The starting design is a 63-residue minibinder of three helices, modelled against a DUF6270 domain-containing protein from Staphylococcaceae.

Target sequence: MTVKIATIGSCVVRDNFNTKFNPYYKEYFNLVAHHHQSALPSLMSNPTKFSKVDNYNKTTKFRKQHIQNEFSKQFLQRLKDTNPDYIILDLYADIKFGVVMFDENTYITNNIQYKYLPELQKKSTLNIYENFEEYFKLWKNSVDELFEFFHNELPKSKIILLNARYHNKFKDNSTLDEWRQNKGIKCLDIKMMNQKWDILDNYIENNFDVFKINMKSDK

Starting binder: MDKIIIILIFRLQQFANRVERAGGGFRNDDSFIDYLRIFGTDDDEDIIEYIVRFQRKLFEIIR

In silico complex, binder last:
């Protein structure tokens, strides 16, 4: 009998349960659900209709599914239906993307893979770099709701918080900023992003019963 | 538990060696930039070492 795993997060959590990177994980684990690169305020907001997604020919089936999941808000129901033994959470999307304020009751993650959608254009955004205090207030409310959901609907599921951080330096002492500059890609303020990541992780660790997988600076 | 982890490490190391001989499959992923920022490396063996460390810590929790 394999351990049932659900994941809410990014590649740093998901790829541990992906045969491309870990060909043997299915011997021990059953990945029953994954919610990809979605900010928690989006996950906990109301669903909305997204009928025009099928008109975008330049997107893959995988990306279409992620867009559909993002607008439909069905992931919490999937958690209930699959009843995982462990839920592993990382906060990458809250740090990297933040949200689009789609309407009064709905946030959509400002994810680079689908921010081109016409439905998301000309809408205000909320994120840690421009409006940290307001984002953190919204995010805390969303986390409180998520953990209330875990307590009430998934009382046997154990929650694991993955602590990951950005790094800038490669083994050869070159930097990711140098690589991005050479490609004409805008650099990120990773020091600020990592500081905010600490604040978000600490809120969860201090207020809820979670296990922790610490991958910060563990090299 | 330690036996499971030892077997996993050995098999993943053999997998890393096969990937390296095939020309480093991870470097051609569209999300490569985010891997570089989070893993701090573009070396396929380092990414697999991250996965080994994650799996070891996960097994310690599950035990």
């Amino acid at each position: 009998m394999t351990v049932k795993i659900a994941t809410i997060g990014s590649c740093v959590v998901r790829d541990n349960f992906n045969t491309k990177f870990n060909p043997y994980y299915k011997e021990y684990f059953n990945l029953v659900a994954h919610h990809h690169q979605s900010a928690l305020p989006s996950l906990m907001s109301n669903p909305t209709k997204f009928s025009k997604v099928d008109n975008y020919n330049k997107t893959t089936k995988f990306r279409k599914q992620h867009i559909q999941n993002e607008f439909s808000k069905q992931f919490l129901q999937r958690l209930k239906d699959t009843n995982p033994d462990y839920i592993i959470l990382d906060l990458y999307a809250d740090i990297k993307f933040g949200v689009v304020m789609f309407d009064e009751n709905t946030y959509i993650t400002n994810n680079i893979q689908y921010k081109y959608l016409p439905e998301l254009q000309k809408k205000s955004t909320l994120n840690i770099y421009e409006n940290f205090e307001e984002y953190f207030k919204l995010w805390k409310n969303s986390v409180d709701e998520l953990f209330e959901f875990f307590h009430n609907e998934l009382p046997k599921s154990k929650i694991i918080l993955l602590n990951a951080r950005y790094h800038n330096k490669f083994k050869d002492n070159s930097t990711l900023d140098e690589w991005r500059q050479n490609k004409g890609i805008k650099c990120l303020d990773i020091k600020m992003m990592n500081q905010k990541w600490d604040i978000l992780d600490n809120y969860i660790e201090n207020n809820f019963d979670v296990f922790k997988i610490n991958m910060k600076s563990d090299k | 538990m330690d036996k499971i982890i030892i077997i996993l490490i050995f098999r993943l190391q053999q997998f890393a060696n096969r990937v390296e001989r095939a020309g480093g499959g991870f470097r051609n992923d569209d999300s490569f930039i985010d891997y570089l920022r989070i893993f701090g490396t573009d070396d396929d063996e380092d990414i697999i070492e991250y996965i080994v460390r994650f799996q070891r810590k996960l097994f310690e929790i599950i035990r």

Helix 1 lies along the target's P23, Y24 and Y28. Helix 2 runs past target C11 and V12 toward Y92, Y166 and W179. Helix 3 sets the binder's F54, L58, I61 and I62 against a hydrophobic surface that includes target F17, F29, I88 and I213. All structures and changes in binding here are computed, not measured.

## Candidate 1: R37I, F39Q

In helix 2, R37 rests against target Y166 and L176, makes a backbone hydrogen bond with H167 and sits near the like-charged R180. The binder's F39 touches target V12. Together, R37I and F39Q seem to leave predicted affinity intact, so the starting design remains the current lead.

I37 keeps the nonpolar contacts but loses the backbone bond, and Q39 only grazes the target. Relief from charge repulsion may offset those losses.

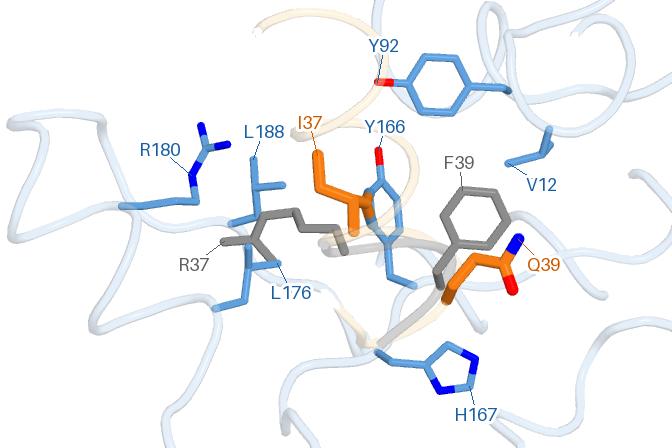
R37I and F39Q near target V12, Y166 and R180, with old side chains gray, new ones orange and target residues blue. Only one of the repeated predictions is pictured each time, with dashes for its possible hydrogen bonds; the text follows the consensus of the predictions, so the two can differ.

## Candidate 2: R37F, G40I, F54T

R37F replaces the same arginine, G40I a loop glycine that skims target H167 and F170, and F54T a helix 3 ring lying against target N16, F17, I88, L162 and I213. Predicted binding drops.

F37 spreads over target H167 to F170, and I40 adds little. T54 reaches only target N16, and the binder moves, losing helix 1 contacts with target Y24 and Y28. The smaller side chain at 54 may contribute, but the mutations cannot be separated.

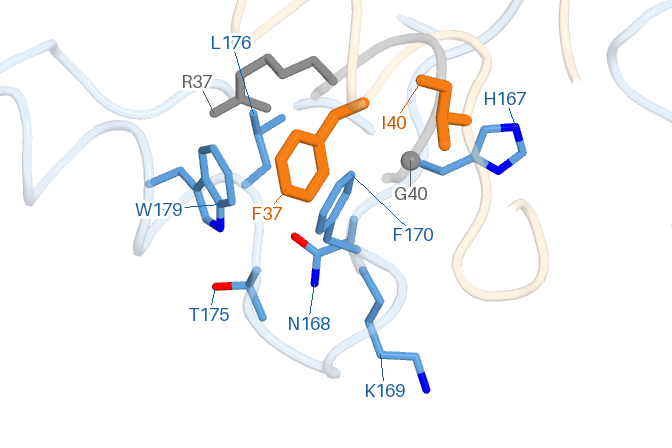
R37F and G40I beside target H167, F170, L176 and W179.

## Candidate 3: D29P, I62L

D29, in helix 2, forms a salt bridge with target K20, and I62, at the end of helix 3, sits against target V3, F29 and Y86. The pair matches the current lead in the predictions and is not kept.

P29 makes no lasting contact, while L62 keeps the same neighbours. The salt bridge appears dispensable, and either aliphatic shape seems to suit 62.

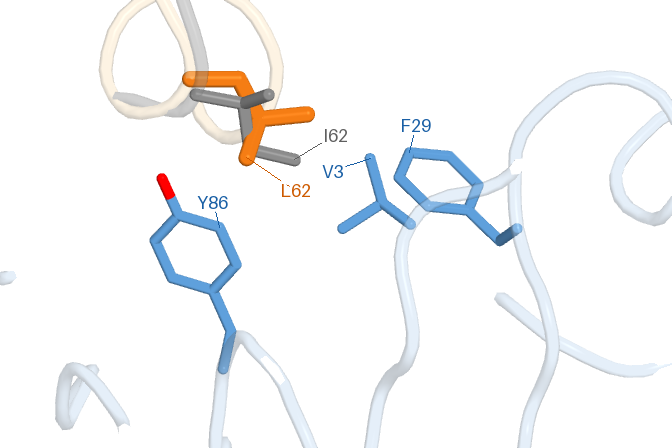
I62L against target V3, F29 and Y86.

## Candidate 4: R11G, I38M, R53Q, Q55W

The binder's R11 and R53 form salt bridges with target E27 and D218. I38 touches target V12 and Y92, and Q55 bonds to the backbone of target N16. These four mutations seem to diminish predicted affinity.

The complex cannot be modelled reliably, so the new contacts are unknown. Lost charge pairs, a helix-weakening glycine and a bulky tryptophan are all plausible causes.

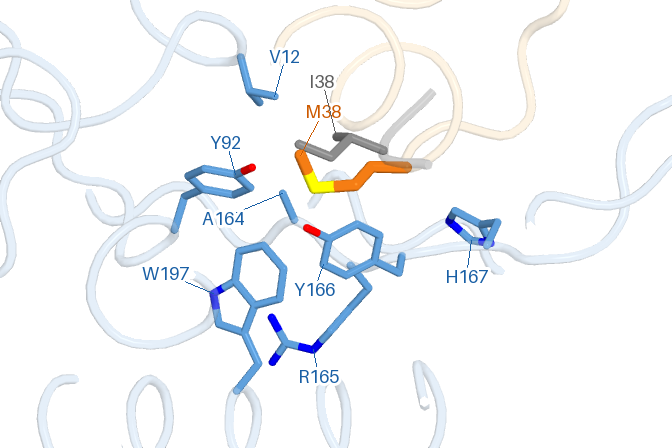
I38M among target V12, Y92, Y166 and W197.

## Candidate 5: D30E, R37E

In helix 2, D30 has no regular partner, while R37 lies against target Y166 and L176, close to R180. With both changed to glutamate, predicted binding rises, and this becomes the current lead.

E37 keeps the nonpolar and backbone contacts, adds a hydrogen bond to target Y92 and forms salt bridges with target K96 and R180. E30 only brushes the surface. Turning repulsion into attraction at 37 is the likely reason, though it is not tested alone.

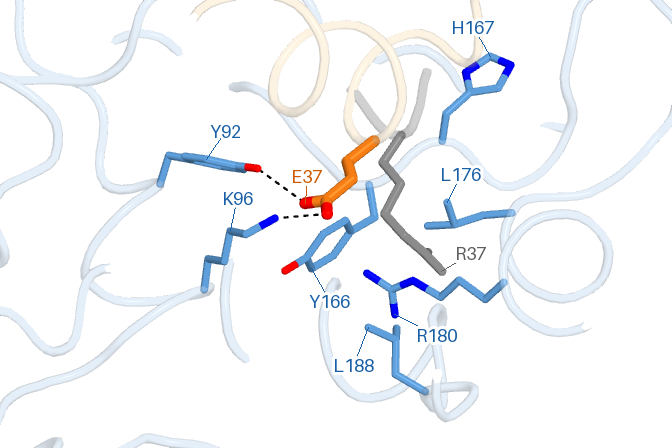
R37E with target Y92, K96, Y166 and R180.

## Candidate 6: R27M, G40I, K57Q, L58Q

The binder's loop residues R27 and G40 make little or no contact. In helix 3, K57 lies along target I213 and M215 and bonds to the N214 backbone, while L58 nestles among target F17, F29, I88 and I213. The set is predicted to fall far below the current lead.

No dependable binding mode emerges. I suspect L58Q, which would put a polar amide in a hydrophobic site, although G40I also recurs from an earlier setback.

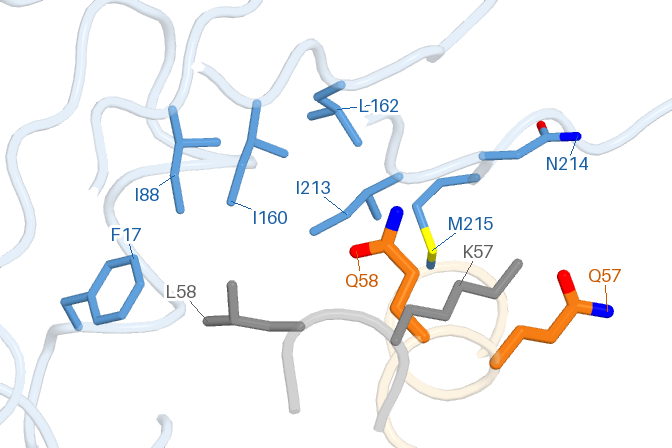
L58Q and K57Q, laid onto the earlier design's pose, near target F17, I88, I213 and M215.

## Candidate 7: F15L, L36I, F54E

F15, in helix 1, touches target F21 and P23. The binder's L36 meets target F170 and W179, and F54 covers the patch around target I88 and L162. These mutations seem to leave predicted affinity intact and are not kept.

L15 holds on to target P23, and I36 keeps its partners. E54 still reaches target N16, L162 and M215, but not I88 or I213. The contacts do not explain why a charge is tolerated there.

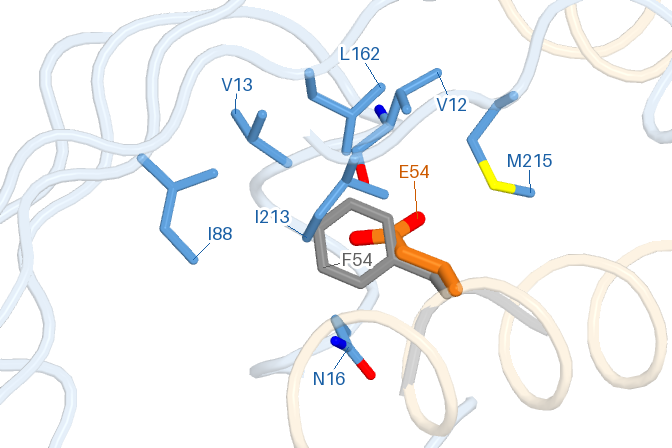
F54E near target N16, I88, L162 and M215.

## Candidate 8: F26Y, Y35F, E37M, I61N

The binder's F26 touches target F21, and Y35 now only skims target C11 and D15. E37 pairs with target K96 and R180, and I61 rests on target I160, F211 and I213. Given these mutations, predicted binding drops sharply.

The binder's placement is too uncertain to read contacts. Methionine cannot form the salt bridges at 37, and asparagine is a poor match for the nonpolar surroundings of 61, so both probably cost something.

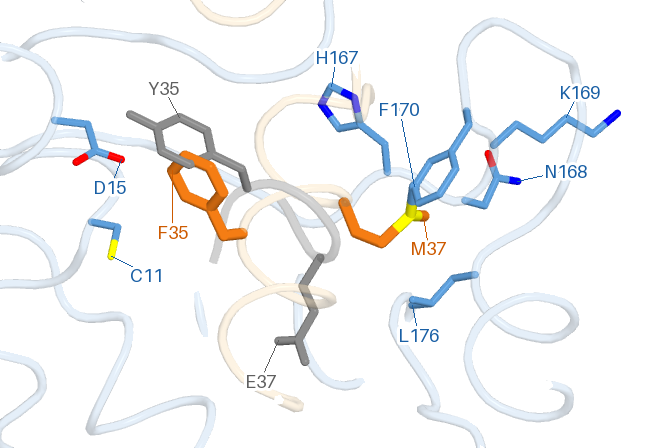
E37M and Y35F near target C11, D15, H167 and L176.

## Candidate 9: I38S, I47V, F54W

The binder's I38 sits against target V12 and Y92, I47 against target F21, and F54 on the patch around target L162. This candidate is predicted to underperform the current lead by a wide margin.

V47 keeps its contact, and W54 adds some, including a hydrogen bond to the target's V12 backbone. S38 hardly reaches its neighbours. Lost hydrophobic bulk at 38 is the likeliest cause, though the larger ring at 54 could also fit poorly.

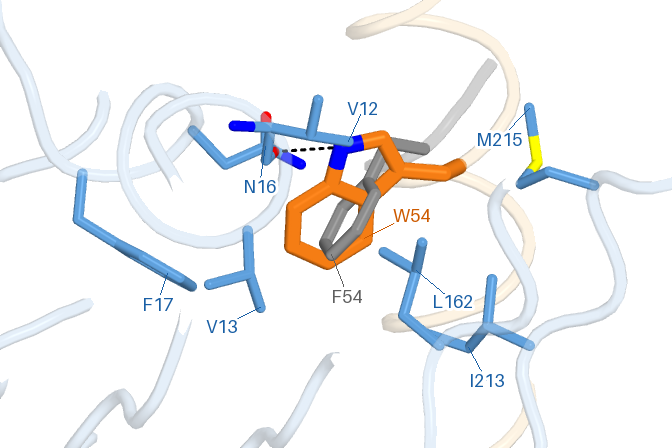
F54W among target V12, N16, F17, L162 and I213.

## Candidate 10: D34N, F59L

D34, in helix 2, hydrogen-bonds to target Q37 and Y92, and F59, in helix 3, touches target Y28 and F29. D34N with F59L seems to preserve predicted affinity, and the lead stands.

N34 keeps those bonds, suggesting that they do not need a charge. L59 retains only target F29, at no evident cost.

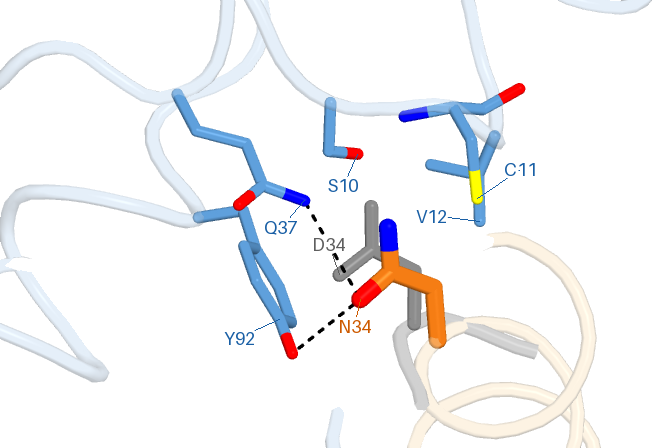
D34N beside target C11, Q37 and Y92.

## Candidate 11: R27A, Q55R, I61L

The binder's R27 has no lasting contact, Q55 lightly touches target N16 and N22, and I61 rests on target I160, F211 and I213. Predicted binding falls with these changes.

A27 stays free, L61 keeps the same partners, and R55 bonds to target N16 and the F21 backbone. However, the binder settles differently, and helix 2 loses a bond to target Y92 and a contact with F170. The new bonds may come at the expense of the overall fit.

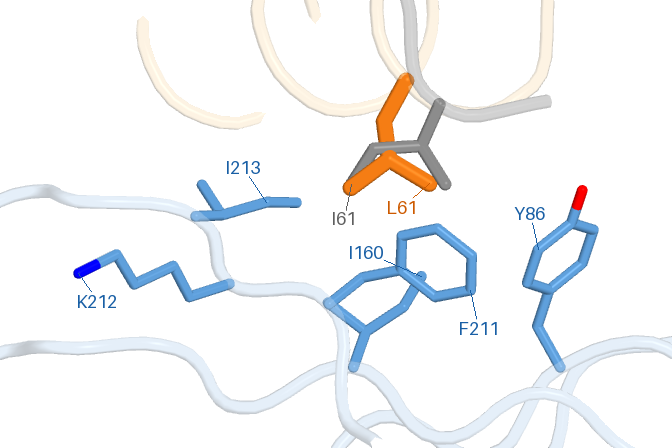
I61L against target I160, F211 and I213.

## Candidate 12: I38L, F39L, D44T

In helix 2, I38 touches target V12 and Y92, and F39 touches target V12. D44, in helix 3, has no regular partner. The set is predicted to outperform the current lead and replaces it.

L38 now also reaches target W197, while L39 makes only glancing contact and T44 none. Better filling of the aromatic pocket around 38 is the most plausible explanation.

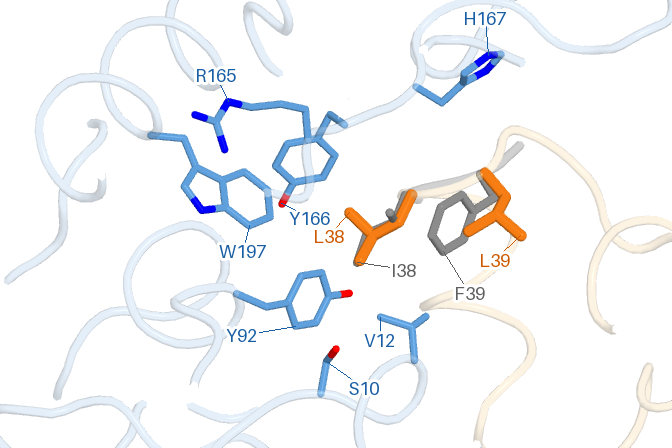
I38L and F39L near target V12, Y92, Y166 and W197.

## Candidate 13: F15Y, S31T

The binder's F15 lies against target F21 and P23, and S31, in helix 2, touches target C11 and bonds to D15. These mutations seem to leave predicted affinity unchanged and are not kept.

Y15 gains a hydrogen bond to the target's K20 backbone, while T31 loses the bond to target D15. The effects may cancel, or both may be small.

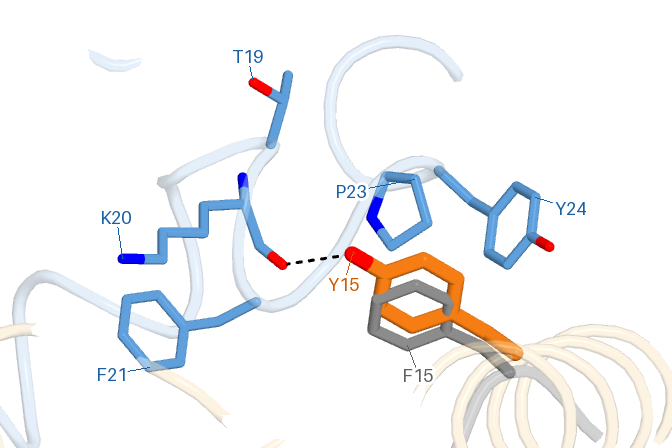
F15Y beside target K20, F21 and P23.

## Candidate 14: I4R, I7E, I62L

In helix 1, I4 touches target Y28 and I7 has no regular partner. The binder's I62 meets target V3, F29 and Y86. Predicted binding stays level, so the lead is unchanged.

R4 still lies along target Y28 and bonds to the E27 backbone, E7 just grazes Y28, and L62 again keeps its neighbours. This end of helix 1 is probably exposed enough to accept charges.

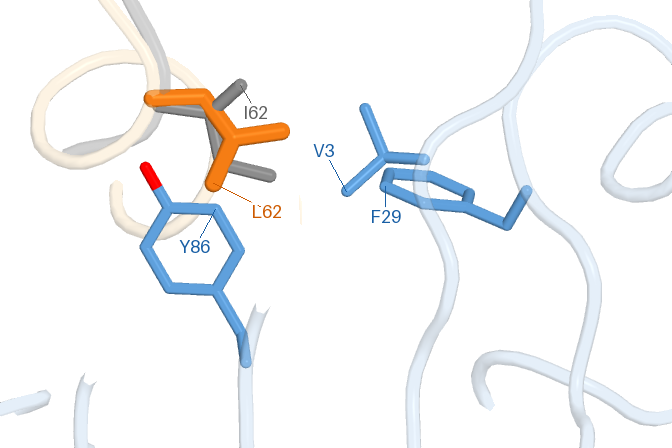
I62L with target V3, F29 and Y86.

## Candidate 15: L39F, F54I

The binder's L39 skims target V12 and H167, while F54 covers the patch around target I88 and L162. The pair is predicted to match the current lead and is set aside.

F39 touches target C11 and V12, and I54 keeps most of the ring's partners, losing I88. Position 54 apparently need not be aromatic, and leucine at 39 seems unimportant to the earlier gain.

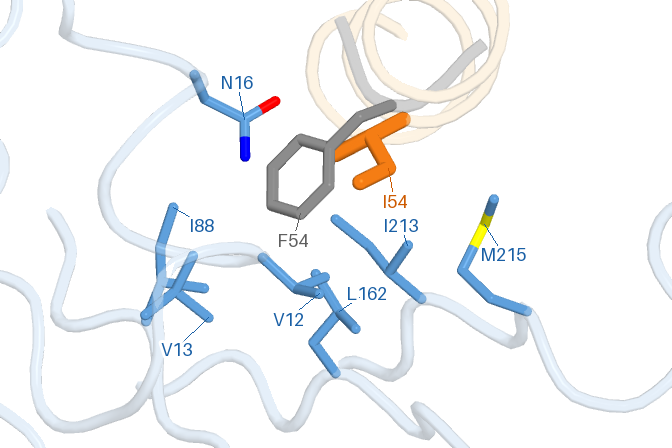
F54I among target N16, L162, I213 and M215.

## Candidate 16: F15Y, S31T, L36A

F15Y and S31T return, replacing residues that touch target F21 and P23, and C11 and D15, respectively. L36A shortens a side chain lying against target F170 and W179. Predicted affinity again seems intact, and the lead stands.

Y15 repeats its bond to the target's K20 backbone, T31 touches target C11 and F21, and A36 still meets the same aromatic rings. Compared with candidate 13, this suggests that bulk at 36 matters little.

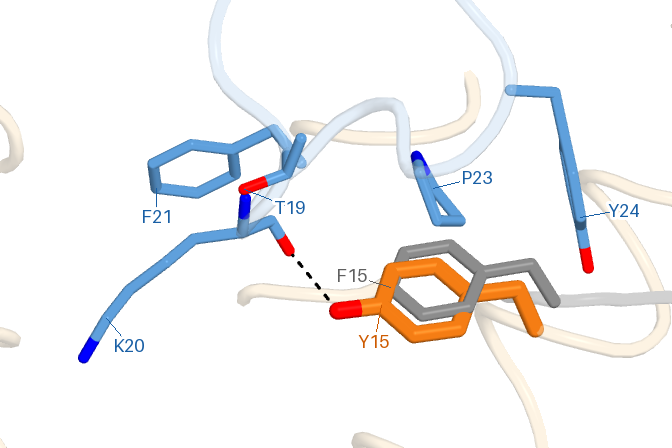
F15Y near target K20, F21 and P23.

## Candidate 17: I7E, F15Y, F32Q, L39F

The binder's I7 and F32 make no lasting contact, F15 touches target F21 and P23, and L39 skims target V12. With these mutations, predicted binding rises, giving a new lead.

Y15 bonds to the target's K20 backbone, F39 rests on target V12, and the binder's E30 now engages target C11 and H36. E7 and Q32 stay clear of the target. Only F32Q has not already appeared in a neutral candidate, so removing an unused hydrophobic side chain may help, but the contacts do not settle the cause.

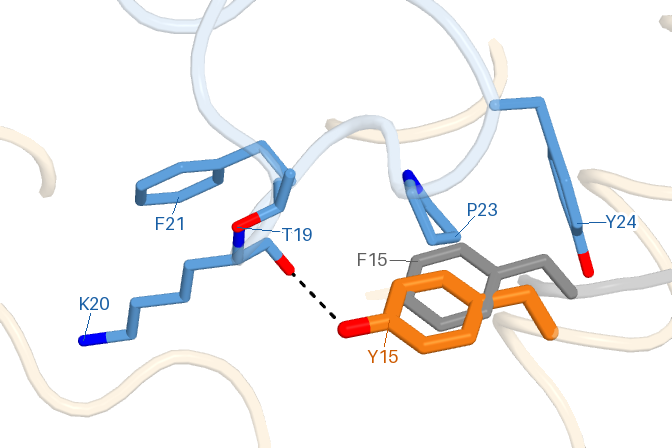
F15Y alongside target K20, P23 and Y24.

## Candidate 18: S31T, Y35F

In helix 2, S31 bonds to target R14 and D15, while Y35 touches target V12 and bonds to D15. The pair is predicted to match the current lead and is not kept.

T31 keeps a bond to target D15 and adds contact with F21, while F35 retains only target V12. The tyrosine hydroxyl appears dispensable here.

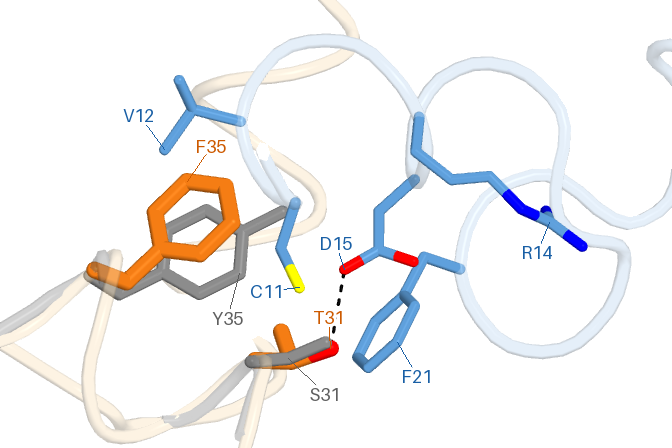
S31T and Y35F near target V12, R14, D15 and F21.

## What this target wants

The best design is candidate 17, predicted to bind far better than the start, with a confidently modelled interface. It carries I7E, F15Y, D30E, F32Q, R37E, I38L and D44T, with position 39 back to phenylalanine.

Final binder: MDKIIIELIFRLQQYANRVERAGGGFRNDESQIDYLELFGTDDTEDIIEYIVRFQRKLFEIIR

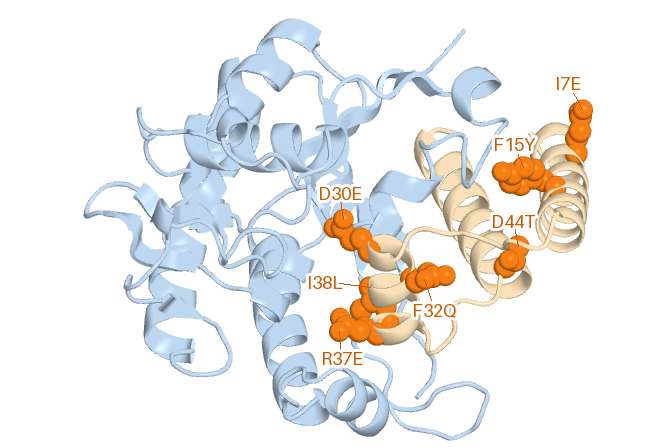
The whole final complex, with the target pale blue, the binder pale orange and side chains that differ from the start as orange spheres.

In helix 2, the predictions favor glutamate at binder position 37, facing target K96 and R180, and leucine at 38, filling the pocket of target V12, Y92, Y166 and W197. Position 34 takes either aspartate or asparagine to bond with target Q37. In helix 3, they favor keeping L58 and I61 on the target's hydrophobic surface, with isoleucine or leucine at 62. Position 54 touches much of that surface but is more forgiving than it looks.

Helix 1 supports the interface along target P23 to Y28, and several side chains serve at binder positions 4 and 15. Polar residues suit the unengaged positions 7 and 32. The predictions argue against a positive charge at 37, a small polar residue at 38, and polar residues at 58 or 61, although each of these lessons is inferred from mutations made in groups.